# Side-chain changes in a minibinder against Streptomyces TrkA

The target was the potassium transporter TrkA from Streptomyces, possibly a single domain of it.

Target sequence: MTTREHRCVSVVAQRDGSRTITAYRQDDPDAAEMSVHLTAGESQALVDALMPAHHSPSLLSANDLGLVAERIELAATARWNGRLLGDTQMRTRTGASIVAVMRRAEAIPSPTPDFRLAGGDILIVIGTREGVEAAAAILGQE

Starting minibinder: SNSEAEWEAFKQSKAYKEAVEAQEKEVEELKKKYAGDPEKVRRLNGYMIALEALETEEEFKRFLKAMDKVFKELQ

Co-folded model of the target and the binder:
């Protein structure tokens, strides 16, 4: 790829999932100015840093709708363990919505306020970045 | 980790892309049917956005199966 400032950058993937990022000299696109080797995990961290909504691209993304989606695991020690979803008052307190719960590899879409939360649940939460951050704080209370 | 690489590779697969496109088509059809119900439209959009929070092929398959049941009930 070529940047707006006329610099060539390449990314080469290896079979083990690692990546090599090379920036080339502005006056010589065949001459590397720097190269960085990243593990698969480091590559994901770089993607997250470059794209603040660090979700993978999709046909319909949170950024297209002005929303973010986060997964929030309910710890076994969380105060909400054994409580109803409605007890959190999530939408009222944060503006965020719990759109699904992943429990023991099952997906429970649109849980009602009467849905009983359990430690180990993974809640899929959607809202503004601020709303989702507030939701994570509430759900992480012990 | 290997799970993260496996999930990223799966998201580049034809199977993933076709499944997401099929879900998007179903959601858009249902959004037209329920255009007068803002909460149902919000939920339908939420199901598509929720795909972005999944982290394994197993979670994706489970979520799609649950979505098939929801879509059939709404038709």

All structures and binding effects described here were computed, and would need to be confirmed by experiment.

## The binder's helices and the target's strands

A53W+E59G was a probable severe impairment relative to the starting design, the first reference. Binder Ala53, in helix 3, had packed against target Ile124 and made a backbone hydrogen bond to target Arg71. Binder Glu59, in helix 4, had formed a salt bridge with that arginine and touched target Met102. The mutant could not be placed reliably, perhaps through crowding by tryptophan, loss of the charge pair, or both.

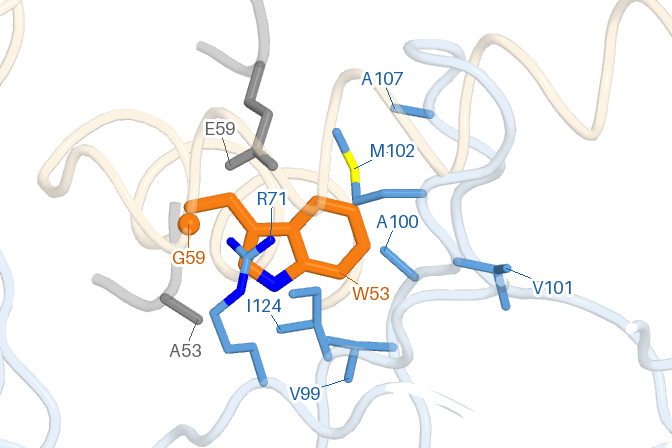
A53W+E59G on the reference pose near target Arg71, Met102 and Ile124, with old side chains gray, new ones orange and target residues blue. Here and below, any dashes link polar atoms that lie close in one sampled model; the description keeps to bonds found in a majority of the models.

K11V+A50M was predicted to reduce affinity greatly. Binder Lys11, in helix 1, had no steady target contact, while Ala50, in helix 3, grazed target Val99, Ile124 and Ile126. No dependable complex emerged. Methionine may have been too long for this hydrophobic space, although the two changes were not separated.

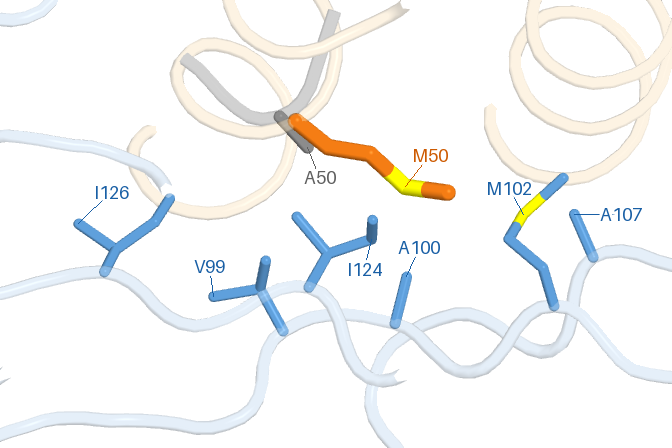
A50M on the reference pose near target Val99, Ile124 and Ile126.

Introduced into the reference, E24R+M67L produced a large predicted gain in binding, and this mutant became the reference. Binder Glu24, in helix 2, had rested on target Leu59, whereas arginine only brushed target Leu60. In helix 4, leucine packed against target Pro109, which methionine had scarcely reached. A better fit to the proline ring was a plausible cause, but neither change was tested alone.

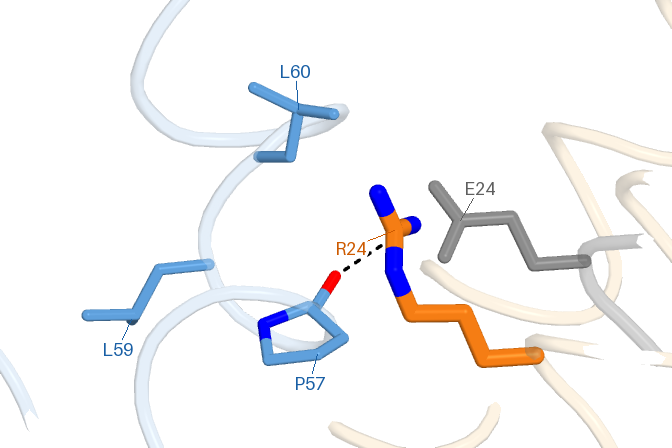
E24R beside target Pro57, Leu59 and Leu60.

R62A likely favored complex formation and was carried forward. The helix 4 arginine had touched target Ala105 and hydrogen-bonded to its backbone; alanine lay against target Glu106 instead. Binder Tyr47 also gained packing on target Val99, and binder Glu52 on target Leu60. A small side chain may have let the helix settle more favorably, outweighing the lost hydrogen bond.

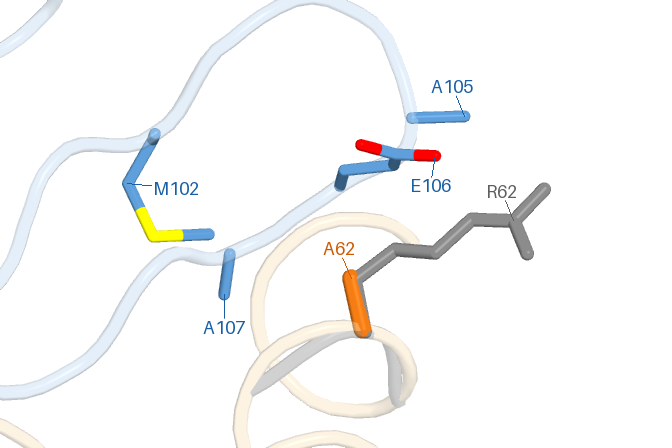
R62A beside target Met102, Ala105, Glu106 and Ala107.

Following A53V+E55S, the modelled complex was about equally stable, and the reference was kept. Valine preserved the contacts of binder Ala53 and added packing on target Ala69 and Arg71. In the adjoining binder loop, serine replaced the salt bridge from Glu55 to target Arg71 with a hydrogen bond. Either both changes were tolerated or their effects cancelled.

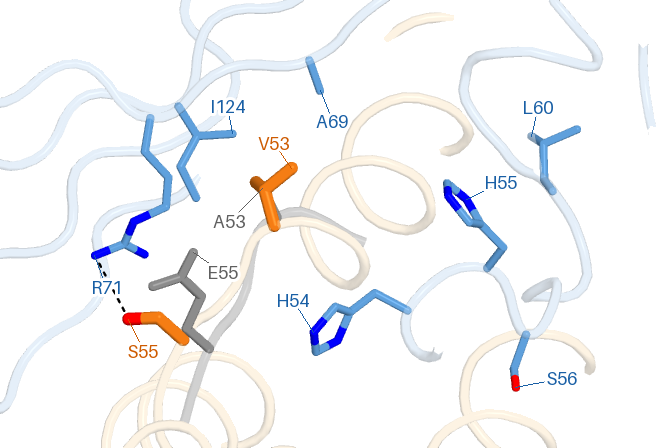
A53V+E55S near target Ala69, Arg71 and Ile124.

## The periphery and the face toward target Pro109

E4K+A66L was a probable major setback. Binder position 4, in helix 1, had no steady target contact with either side chain. In helix 4, leucine touched target Ala107 and Pro109 just as Ala66 had. However, binder Glu39 lost its salt bridge to target Arg91, and binder Arg42 its hydrogen bond to target Ser97. The added bulk may have tilted the binder away from these partners.

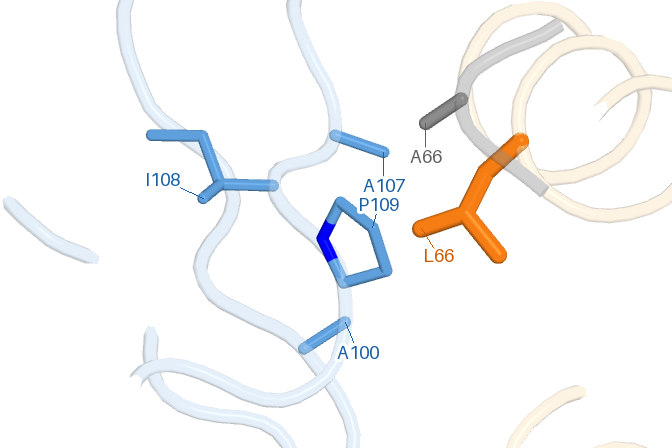
A66L beside target Ala107, Ile108 and Pro109.

N2L was predicted to be neutral for affinity and was not retained. Neither asparagine nor leucine at this position in helix 1 engaged the target steadily, so the extra hydrophobic surface presumably found nothing to bury against.

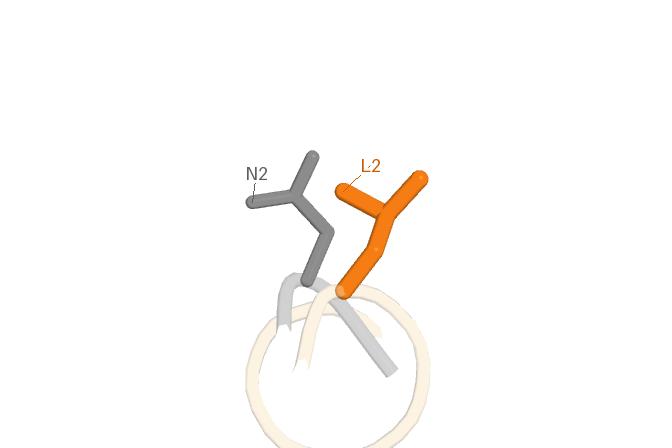
N2L, with no target residue close enough to be drawn.

Introduced into the reference, N45M+Y47L produced a loss in computed binding. Both positions lay in helix 3. Asn45 had grazed target Leu65, and methionine merely grazed target Leu60. Tyr47 had packed on target Val99 and Pro109 and hydrogen-bonded to target Ser110, whereas leucine kept only the proline contact. Losing the ring and its hydroxyl was the likelier cause.

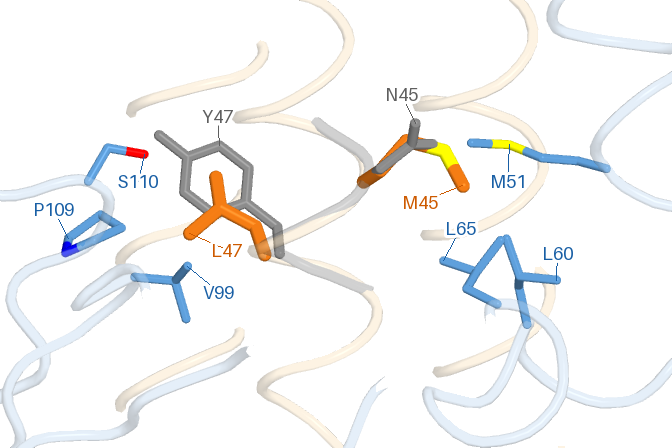
N45M+Y47L near target Leu60, Leu65, Val99, Pro109 and Ser110.

E59W likely disfavored complex formation strongly. It replaced the binder glutamate that paired with target Arg71 and touched target Met102, and no reliable binding mode was found. Tryptophan both removed the negative charge and demanded more room, and either could have been responsible.

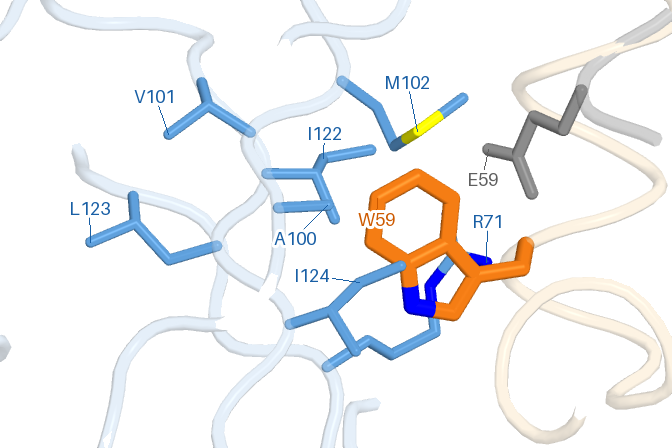
E59W on the reference pose near target Arg71, Met102 and Ile124.

Following G46W, the complex was predicted to be about as stable as before, and the change was set aside. Binder Gly46, in helix 3, had been in marginal contact with target Val99 and Ile126; tryptophan packed on both and on target Ser97. Meanwhile binder Glu39 lost its salt bridge to target Arg91, binder Arg42 its bond to target Ser97, and binder Tyr47 its packing on target Val99. The site had room, but gains and losses apparently balanced.

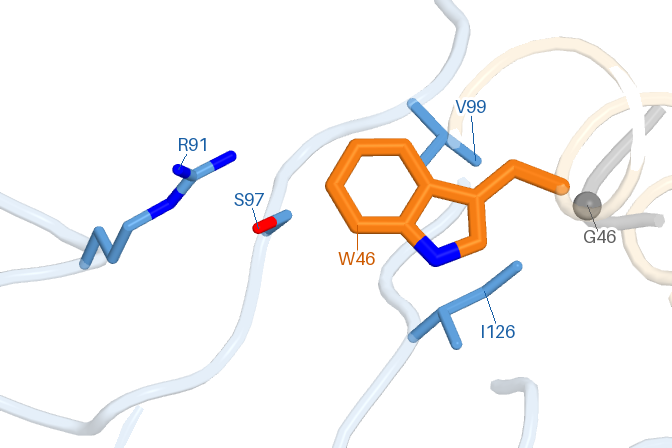
G46W among target Arg91, Ser97, Val99 and Ile126.

S1T+L54Q was a probable large impairment. The binder's first residue made no steady target contact in either form. Leu54, in the loop after helix 3, had lightly touched target Arg71, Met102 and Ile124. Glutamine packed on the methionine, but binder Ala53 parted from target Ile124 and binder Tyr47 from target Val99. A polar amide may have suited these largely hydrophobic surroundings poorly.

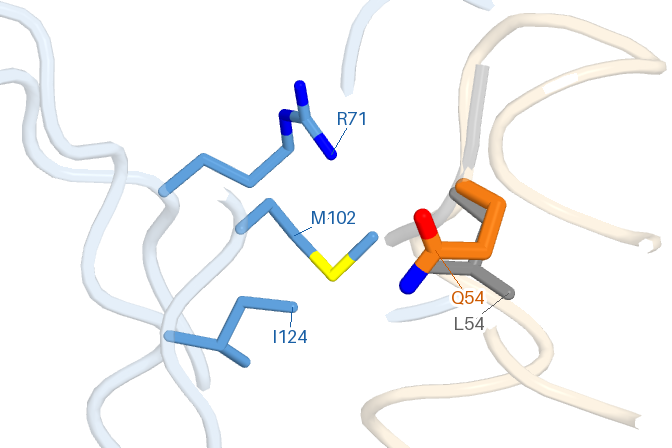
L54Q near target Arg71, Met102 and Ile124.

E52S+A66W was predicted to lower affinity sharply. Binder Glu52, in helix 3, had packed on target Leu60, while serine only skimmed target Ala69. Tryptophan kept the contacts of Ala66 and added target Ile108, but the binder shifted: its Phe63 left target Ala107, and its Val70 left target Pro109. As with leucine, bulk at position 66 may have displaced neighboring contacts.

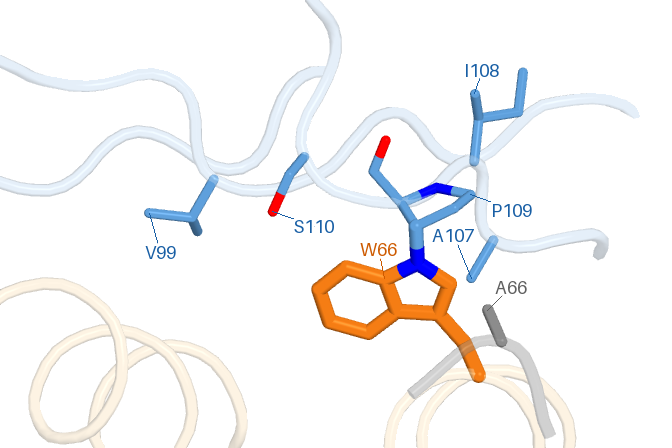
A66W beside target Ala107, Ile108 and Pro109.

## Contacts around target Ser97, Ala105 and Arg71

Introduced into the reference, A19G+G46E produced a predicted gain in binding, and the mutant became the new reference. Binder position 19, in helix 2, made no steady target contact before or after. Glu46 packed on target Val99 and Ile126 and hydrogen-bonded to target Ser97. Binder Arg43 gained contacts with target Val99 and Ser110, though it approached the like-charged target Arg91, which lost its salt bridge to binder Glu39. Glutamate plausibly suited the site by combining a packing stem with a polar tip, but its contribution was not isolated.

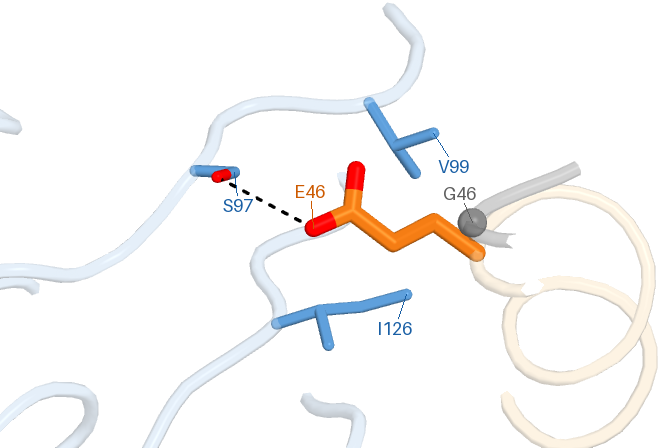
G46E beside target Ser97, Val99 and Ile126.

R24K+A62M likely disfavored complex formation. Lysine touched target Ser58, where binder Arg24 no longer had a steady partner, and methionine extended the contact of binder Ala62 from target Glu106 to Met102 and Ala105. Yet binder Phe63 lost target Ala100, and binder Arg43 lost target Val99. A long side chain at position 62 may have hindered packing elsewhere.

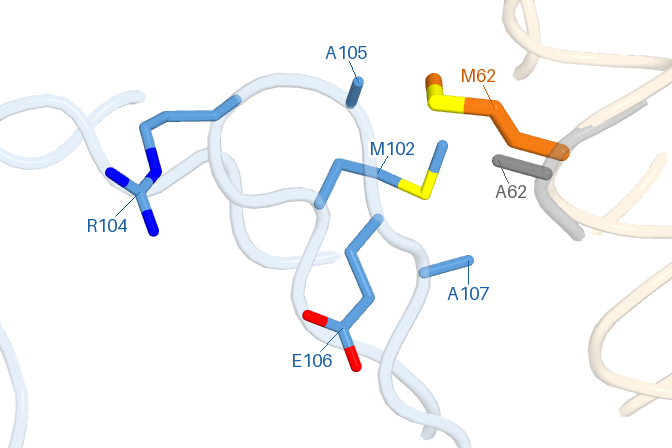
A62M near target Met102, Ala105 and Glu106.

Following R43N, the complex was predicted to be far less stable, and no convincing arrangement was obtained. Binder Arg43, in helix 3, had packed on target Val99 and hydrogen-bonded to target Ser110. Asparagine was probably too short to do both, and removing a positive charge near target Arg91 evidently did not compensate.

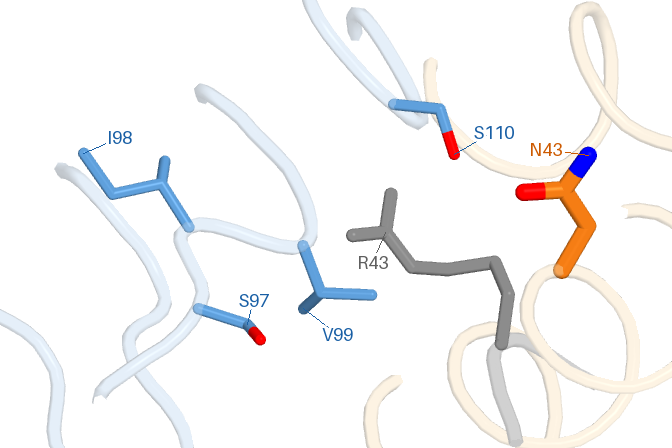
R43N on the reference pose near target Ser97, Val99 and Ser110.

R42Q+F63A was a probable heavy loss. Binder Arg42, in helix 3, had hydrogen-bonded to target Ser97 despite lying near target Arg91, and binder Phe63, in helix 4, had covered target Ala100 and Ala107. The mutant's position on the target was uncertain. Removing the ring may have left a cavity over the two alanines, although the arginine could also have mattered.

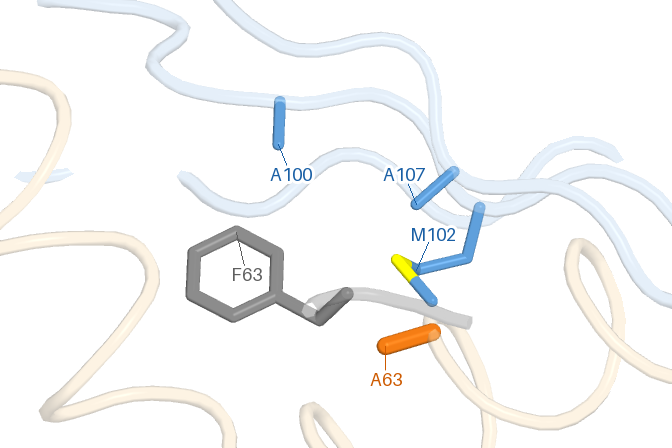
F63A on the reference pose near target Ala100, Met102 and Ala107.

E59Q was predicted to weaken affinity markedly. Glutamine still touched target Met102, but the salt bridge to target Arg71 disappeared and the binder shifted, its Arg43 leaving target Val99 and its Leu67 leaving target Pro109. Because glutamine is nearly the size of glutamate, this single change pointed to the charge, which glycine and tryptophan had also lacked.

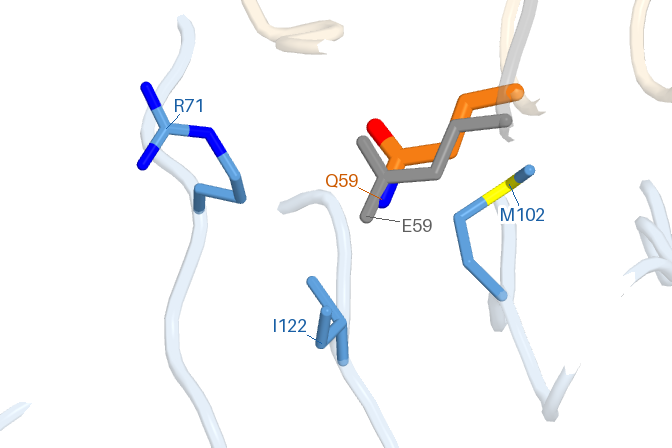
E59Q beside target Arg71, Met102 and Ile122.

Introduced into the reference, E58Q+A66V produced a large loss in computed binding. Both helix 4 positions kept their partners, target Ala105 for position 58 and target Ala107 and Pro109 for position 66. However, binder Arg43 lost target Val99 and Ser110, and binder Ala53 lost its backbone bond to target Arg71. Even valine may have been too large at position 66, though the lost charge of Glu58 could have contributed.

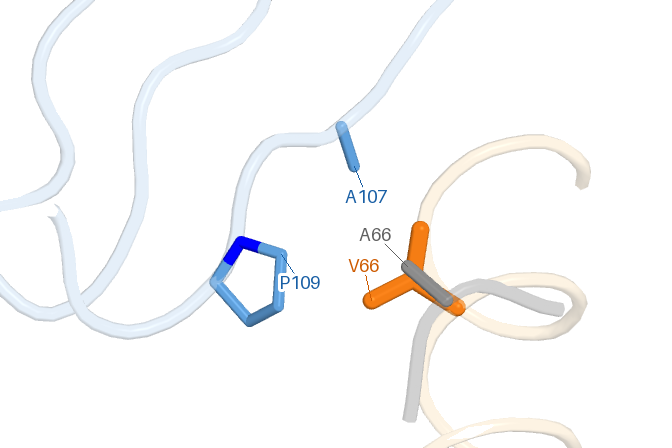
A66V beside target Ala107 and Pro109.

E52V+A62H likely disfavored complex formation. Binder Glu52 had packed on target Ser61, whereas valine hardly reached target Ala69. Histidine kept the contact with target Glu106, packed on target Ala105 and hydrogen-bonded to its backbone, much as the original arginine had. These local contacts did not explain the decline; bulk at position 62 or the loss of Glu52 may have caused it.

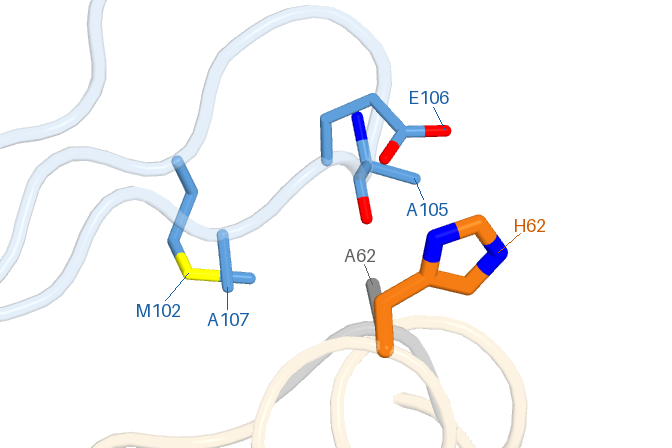
A62H near target Met102, Ala105, Glu106 and Ala107.

## What the target asked of a binder

The best design carried A19G, E24R, G46E, R62A and M67L. It was predicted to bind far better than the starting design, with a confidently modelled interface.

Final minibinder: SNSEAEWEAFKQSKAYKEGVEAQRKEVEELKKKYAGDPEKVRRLNEYMIALEALETEEEFKAFLKALDKVFKELQ

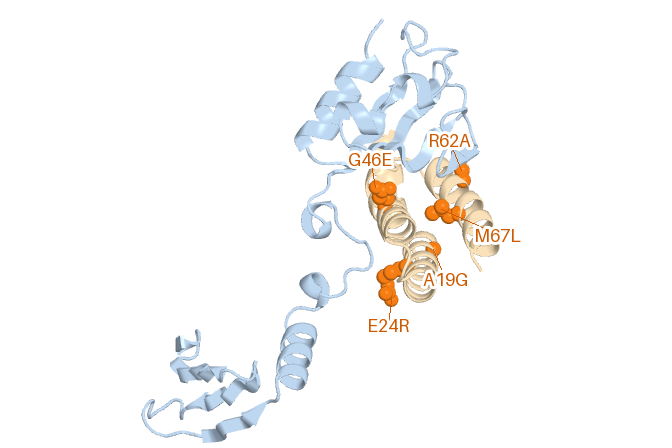
The final complex, with the target pale blue, the binder pale orange and side chains that differ from the start shown as orange spheres.

The predictions favored an interface carried by binder helices 3 and 4. Single changes gave the clearest support to a negative charge at position 59, facing target Arg71; a long arginine at 43, reaching target Val99 and Ser110; and a small alanine at 62, beside target Glu106. Paired changes suggested glutamate at 46 for target Ser97, tyrosine at 47 and leucine at 67 against target Pro109, phenylalanine at 63 over target Ala100 and Ala107, and a hydrophobic residue at 54.

The predictions argued against neutralizing binder Glu59 or shortening Arg43 and, less directly, against enlarging Ala50, Ala62 or Ala66, replacing Glu52, or going as large as tryptophan at position 53. Extra contacts from a larger side chain were worth little when established packing and polar bonds were lost elsewhere.